Reading a nanobody interface on an Eikenella LprI domain protein

The nanobody in this study covers a mostly helical surface of the lysozyme inhibitor LprI N-terminal domain-containing protein from Eikenella, along with nearby loops. All structures and outcomes here come from computation, and none has been measured.

Target sequence: MNRLAMILALLPLAATAQPTAQQCQQINRDSIEVMTYLFACTDNDTFALSQAAEQQADKLMQLSKPCFNRDQEAWWQENGAQVEAERARYDTGADADTSAVCRQRRTHIQRILRRYR

Starting nanobody: QVQLQESGGGLVQPGGSLRLSCAASGDISKFLMTGWYRQSPGKQRELVATITSTGSANHVYSVKGRFTISRENAKNAWYLQMNSLKPEDTGVYYCHAFSWGRPFSWGQGTQVTVSS

Folding the sequences together gives this model.
């Protein structure tokens, strides 16, 4: 009973406050970096995030959803260049593989995620 | 949860072609990115190609010019056209989707075997 009440209080408080347009600017930049890493890297256990970072990524994704869905066309206009730049980071040419990029990026991604404690 | 199902794998000779399909059980128009991965026996899963909800495709170097990812939001599906297949393309191919919720969706995989 007390744990359910605490869980519900934490979850509703986090979920009831939607980001402002200004807050979405940082959330969008962070989610593009984190999401591209997760999509490129984390089906491999070697590059999996720490348990704390996984929870922070979940929070970031929950915050990102209304920022994207509010106006998807405007979102792409504003953020599309960054999406392409991040995707290109993981396309490393003939002699490199995605594993090397994933290894180098993991610490940076976990640093970003600490903003979403 | 969105469920994903791959189809179109098989056995093919070097130089041959296959077309993989991923069918999703829900609306994919809100998925920022969808893609294909592959896993050879005894190796780690690796990215092959990704495509955004706006149709912007990206392919890893080893498949550029041979593979083409495409996406049909209205049909809740995306595809991998594989041409000029080589023995090193042999593996299990998985579709993958970013759905803004965790966990990310994976298919069960479809076997592609390229052998003479």
């Amino acid at each position: 009973m007390n744990r359910l009440a605490m869980i519900l209080a934490l979850l509703p408080l986090a979920a009831t406050a939607q980001p402002t347009a200004q807050q979405c600017q940082q959330i969008n930049r962070d989610s593009i970096e984190v999401m591209t890493y997760l999509f490129a890297c984390t089906d491999n256990d070697t590059f999996a995030l720490s348990q704390a970072a996984e929870q922070q990524a979940d929070k970031l994704m929950q915050l990102s959803k209304p920022c994207f869905n509010r106006d998807q066309e405007a979102w792409w206009q504003e953020n599309g260049a960054q999406v392409e730049a991040e995707r290109a980071r993981y396309d490393t040419g003939a002699d490199a593989d995605t594993s090397a990029v994933c290894r180098q990026r993991r610490t940076h991604i976990q640093r970003i995620l600490r903003r979403y404690r | 949860q969105v469920q994903l199902q791959e189809s179109g794998g098989g056995l093919v000779q070097p130089g041959g072609s296959l077309r993989l399909s991923c069918a999703a059980s829900g609306d994919i128009s809100k998925f920022l990115m969808t893609g294909w991965y592959r896993q050879s026996p005894g190796k780690q899963r690796e990215l092959v190609a990704t495509i955004t909800s706006t149709g912007s495709a990206n392919h890893v170097y080893s498949v550029k010019g041979r593979f083409t990812i495409s996406r049909e939001n209205a049909k809740n599906a995306w595809y991998l056209q594989m041409n000029s297949l080589k023995p090193e393309d042999t593996g299990v191919y998985y579709c993958h989707a970013f759905s803004w919720g965790r966990p990310f969706s994976w298919g069960q995989g479809t076997q592609v075997t390229v052998s003479s």

Residues are numbered sequentially along each chain, not by an antibody scheme. Each trial edits the nanobody and is compared with the current lead, initially the starting design.

What happens when serine 53 in CDR2 is changed to tryptophan? The design ranks far worse and is set aside. The serine hydrogen bonds to the target's Trp76, whereas the variant cannot be placed on the target with confidence. A bulky indole may simply not fit where a small hydroxyl does.

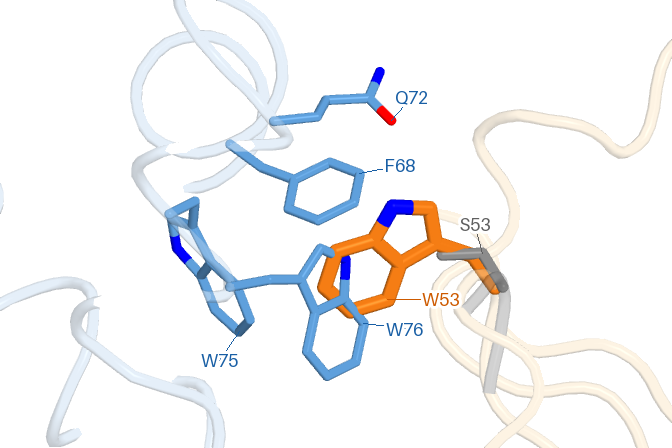
Serine 53 to tryptophan, laid onto the earlier pose near Trp75 and Trp76, with the old side chain gray, the new one orange and target residues blue. These views use one predicted model apiece and draw its polar contacts as dashes; the text follows the consensus of the predictions, so the two can differ.

How does the design fare with lysine 30 to histidine in CDR1 and serine 56 to alanine in CDR2? The pair is computed to be unfavorable and is dropped. His30 gains a hydrogen bond to the target's Gln72, which the lysine only grazes. Ala56, however, loses the serine's hydrogen bonds to the target's Glu84 and Arg87. That loss may outweigh the gain, though the edits are not separated.

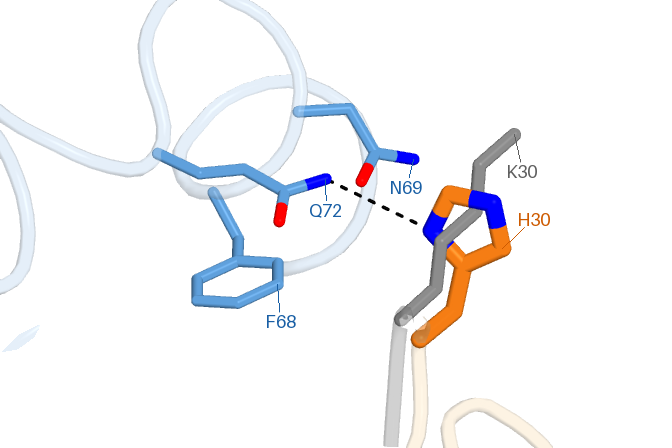
Lysine 30 to histidine, beside the target's Phe68, Asn69 and Gln72.

What about asparagine 58 to tyrosine in CDR2? This edit is predicted to impair binding and is not kept. The asparagine scarcely reaches the target's Arg87 and Asp91, while tyrosine lies against both and hydrogen bonds to Asp91. Elsewhere, the binder's Lys64 loses its salt bridge to Asp91 and its Leu32 leaves the target's Phe68, so the new contacts may come at the expense of existing ones.

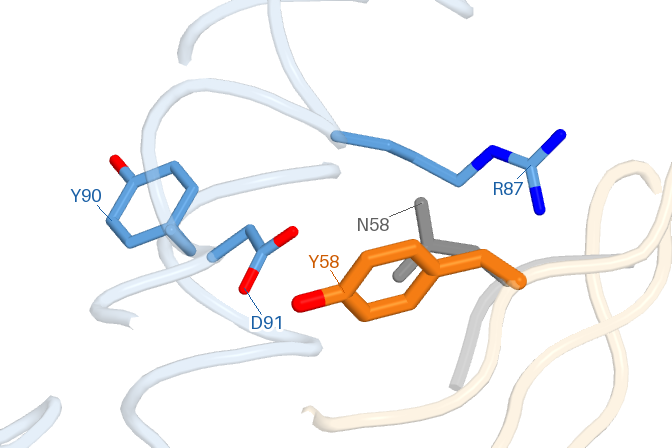
Asparagine 58 to tyrosine, near the target's Arg87, Tyr90 and Asp91.

What follows from tryptophan 100 to arginine together with phenylalanine 104 to serine, both in CDR3? The variant ranks far worse, and the current lead stands. Trp100 rests on the target's Met61, Ser64, Lys65 and Phe68, and Phe104 on its Leu38. With both rings gone, no reliable pose emerges. Polar replacements probably cover this largely hydrophobic surface poorly.

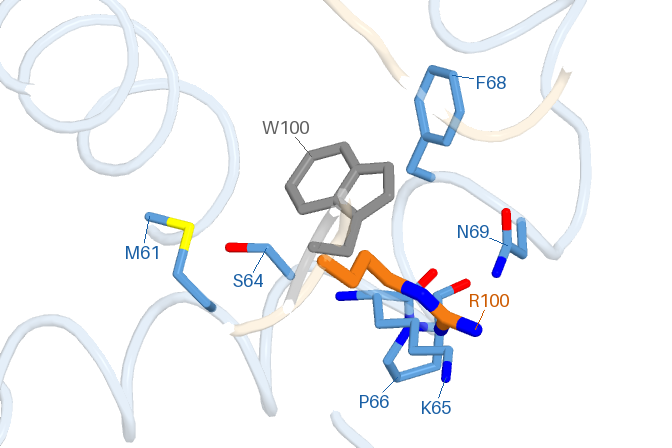
Tryptophan 100 to arginine, laid onto the earlier pose near the target's Met61, Ser64, Lys65 and Phe68.

How does serine 29 to arginine in CDR1 compare? It ranks about the same and is not adopted. Serine skims the target's Gln72, and arginine merely brushes Gln72 and Phe68. The position seems too peripheral for the added charge to matter.

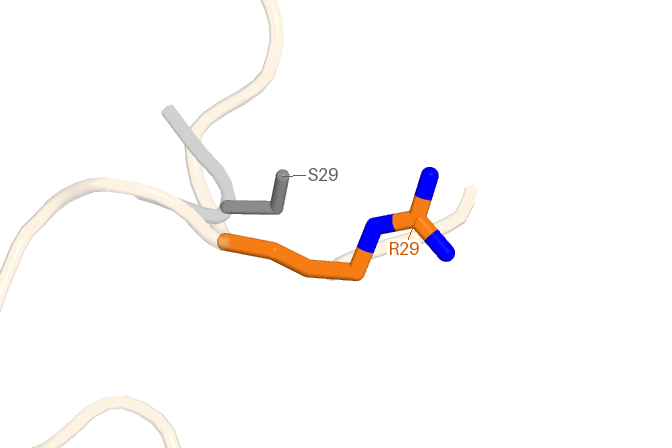
Serine 29 to arginine, with no target residue close enough to be drawn.

What is the effect of serine 56 to lysine with asparagine 58 to phenylalanine? This CDR2 pair is computed to be strongly unfavorable and is discarded. The variant has no dependable pose, so its contacts cannot be read. Replacing the hydroxyl that sits by the target's Glu84 and Arg87 with a long cation is a plausible cause, but the new ring could also contribute.

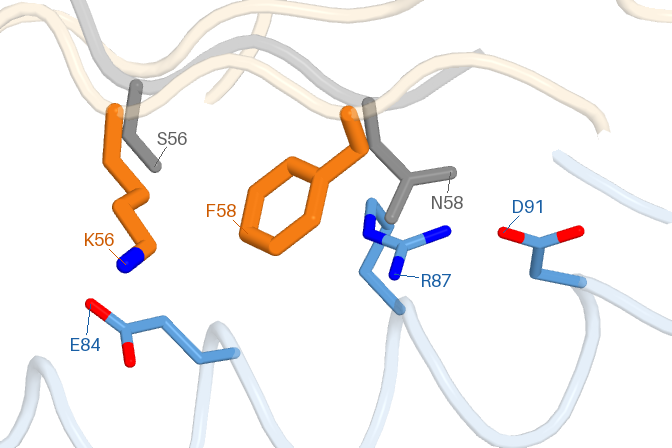
Serine 56 to lysine and asparagine 58 to phenylalanine, near the target's Glu84, Arg87 and Asp91.

What comes of leucine 32 to isoleucine in CDR1 with asparagine 58 to histidine? Together they are predicted to improve binding, and both enter the current lead. Ile32 keeps leucine's contacts with the target's Met35, Phe68 and Trp76, though not Trp75 in this model. His58 settles against the target's Arg87 and Asp91 and hydrogen bonds to the latter. It may supply the contacts tyrosine made with less bulk, but neither edit can be credited alone.

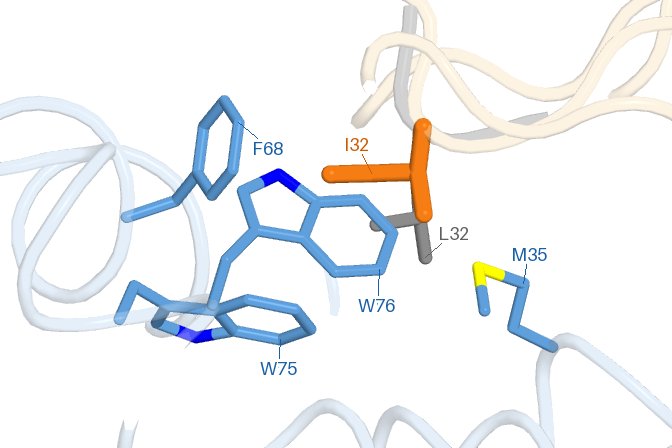
Leucine 32 to isoleucine, among the target's Met35, Phe68, Trp75 and Trp76.

Where does lysine 30 to serine leave the design? It ranks better and becomes the current lead. The lysine only skirts the target's Phe68, Asn69 and Gln72, whereas serine sits against Phe68. The binder's Trp100 also gains contact with the target's Trp75. A short, uncharged side chain may let the loops nestle closer to these aromatic rings.

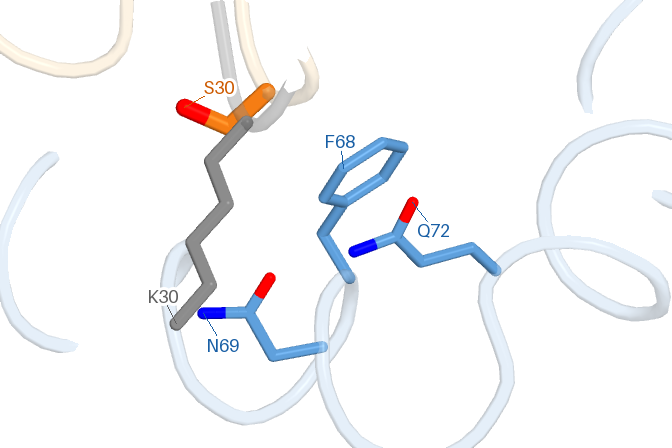
Lysine 30 to serine, beside the target's Phe68, Asn69 and Gln72.

How does isoleucine 51 to threonine in CDR2 turn out? It is computed to be strongly unfavorable, so isoleucine stays. Both residues have only marginal contact with the target's Arg87, which does not explain the result. The binder's Ile32 does lose a contact with the target's Trp75 seen in the current lead, so Ile51 may support the loops from within the nanobody.

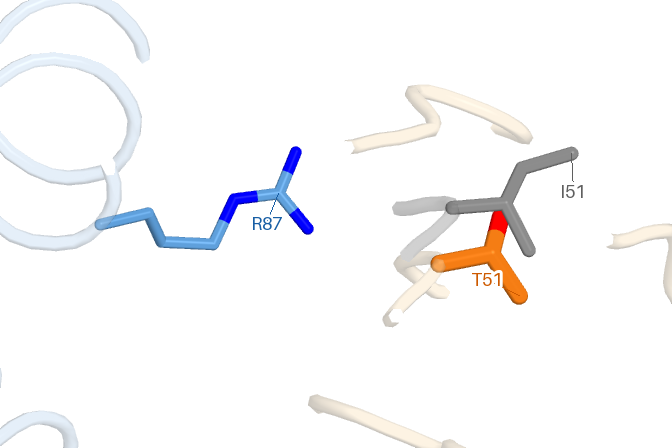
Isoleucine 51 to threonine, near the target's Arg87.

What if histidine 58 to tyrosine is combined with tryptophan 100 to phenylalanine? The combination ranks worse and is left behind. Tyr58 makes the same contacts as histidine with the target's Arg87 and Asp91. Phe100 retains the target's Ser64, Lys65 and Phe68 and adds Met61, but gives up Ser31, Met35 and Trp75. This trial alone cannot apportion the cost.

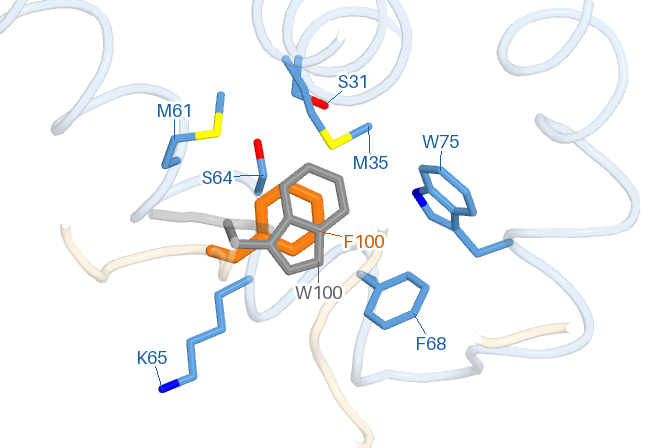
Tryptophan 100 to phenylalanine, near the target's Met35, Met61, Phe68 and Trp75.

What does alanine 57 to threonine in CDR2 do? It is predicted to impair binding, and alanine is retained. Either residue hardly meets the target's Arg87, so the contacts offer no explanation.

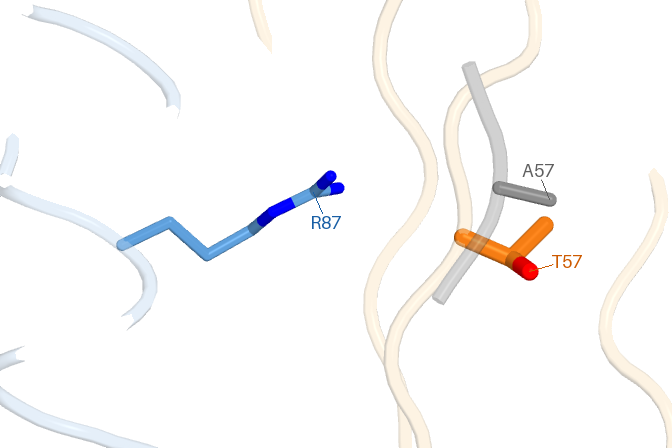
Alanine 57 to threonine, near the target's Arg87.

And serine 56 to valine on its own? The design ranks far worse, leaving the current lead unchanged. Valine leans on the target's Glu84, but the hydrogen bonds to Glu84 and Arg87 disappear. This isolated edit suggests that the charged pair needs a small hydrogen-bonding partner, consistent with the earlier variants carrying alanine or lysine here.

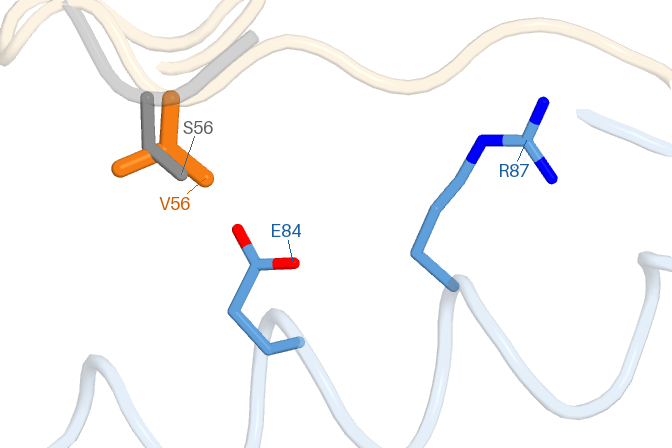
Serine 56 to valine, beside the target's Glu84 and Arg87.

How do serine 53 to proline in CDR2 and glycine 101 to proline in CDR3 fare together? They are computed to be strongly unfavorable, and neither is kept. Pro53 touches the target's Trp76 without the serine's hydrogen bond, and Pro101 presses on the target's Met61, which glycine only grazes. Proline restricts the backbone and lacks an amide hydrogen, so either loop could be disturbed.

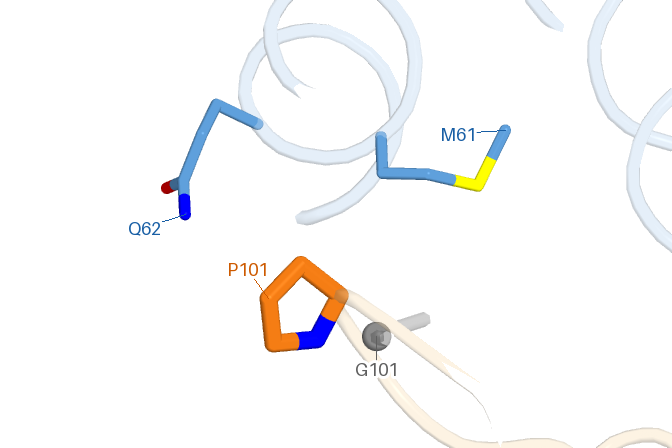
Glycine 101 to proline, near the target's Met61 and Gln62.

What happens with tryptophan 100 to phenylalanine alone? It ranks better and joins the current lead. The smaller ring trades the target's Met35 for Met61 while keeping Ser31, Ser64, Lys65, Phe68 and Trp75. The binder's Met33 now reaches Met35, its Thr50 gains a backbone hydrogen bond with the target's Arg87, and its Lys64 regains the salt bridge to Asp91. Phenylalanine may let the whole binder seat better. The result also points to Tyr58 as the liability in the earlier pairing.

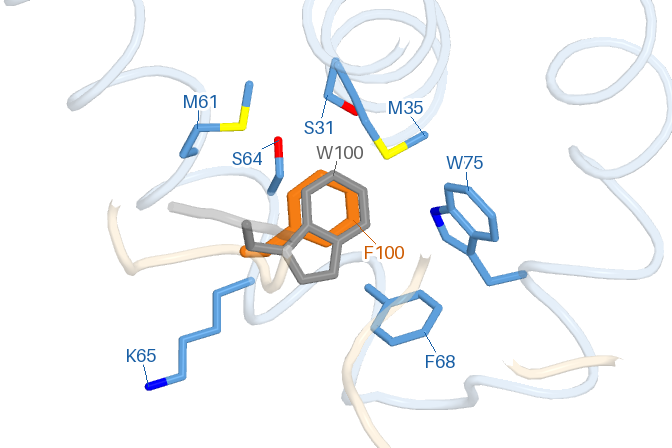
Tryptophan 100 to phenylalanine, among the target's Ser31, Met61, Lys65, Phe68 and Trp75.

What is the outcome of threonine 52 to serine in CDR2? It is predicted to impair binding sharply, so threonine remains. Both residues contact the target's Trp76, yet the binder's Met33 loses the target's Met35, its Phe98 loses Met61, and its Thr50 loses the backbone hydrogen bond with Arg87. The threonine methyl group may brace an arrangement on which these contacts depend.

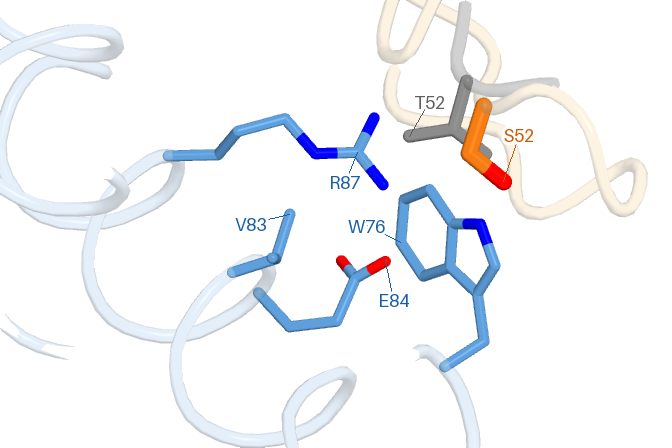
Threonine 52 to serine, near the target's Trp76, Val83, Glu84 and Arg87.

What do serine 29 to glutamine and threonine 54 to isoleucine bring? The pair is computed to be favorable and is carried forward. Gln29 in CDR1 makes no lasting target contact, where serine skimmed Gln72. Ile54 in CDR2 lies on the target's Trp76, as threonine did. A more hydrophobic partner for that indole is a plausible explanation, although the edits are not tested apart.

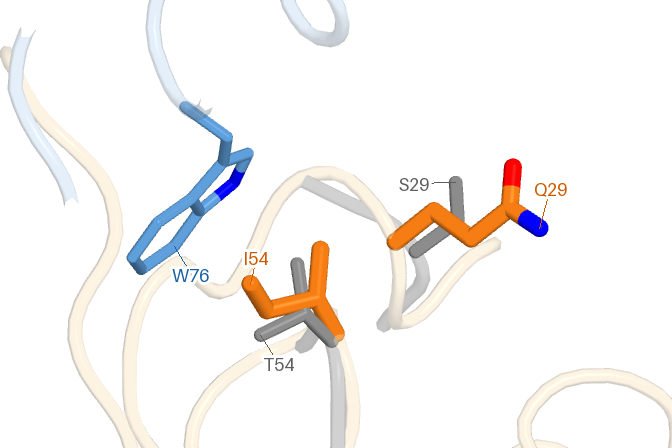
Serine 29 to glutamine and threonine 54 to isoleucine, with the target's Trp76.

This design is the best overall. It ranks far better than the start, and its interface is predicted with confidence. It carries Gln29, Ser30, Ile32, Ile54, His58 and Phe100.

Final nanobody: QVQLQESGGGLVQPGGSLRLSCAASGDIQSFIMTGWYRQSPGKQRELVATITSIGSAHHVYSVKGRFTISRENAKNAWYLQMNSLKPEDTGVYYCHAFSFGRPFSWGQGTQVTVSS

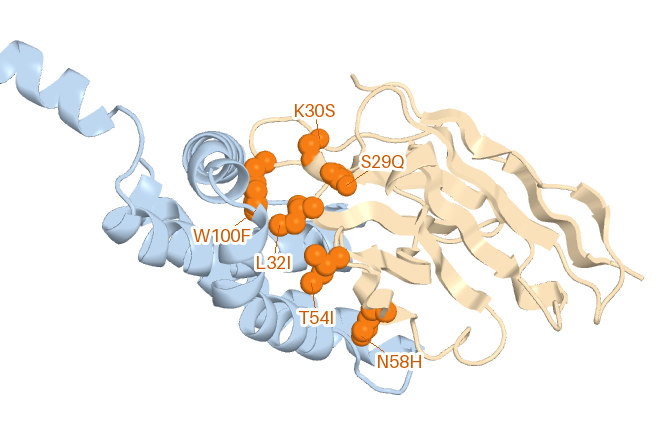
The final complex, with the target pale blue, the binder pale orange and side chains that differ from the start as orange spheres.

The predictions favor a binder that covers the target's Met35, Leu38, Phe39, Met61, Phe68, Trp75 and Trp76 with nonpolar side chains. Ile32, Met33 and Ile54 supply aliphatic surface, while Phe98, Phe100 and Phe104 supply rings, with phenylalanine preferred to tryptophan at 100. At the target's Glu84, Arg87 and Asp91, the models favor polar partners: Thr50, Ser56, His58 and Lys64. They also favor serine at binder positions 30 and 53, and keeping Ile51, Thr52 and Ala57.

The predictions argue against tryptophan at 53, tyrosine at 58, losing the hydroxyl at 56, placing prolines at both 53 and 101, and swapping the rings at both 100 and 104 for polar residues.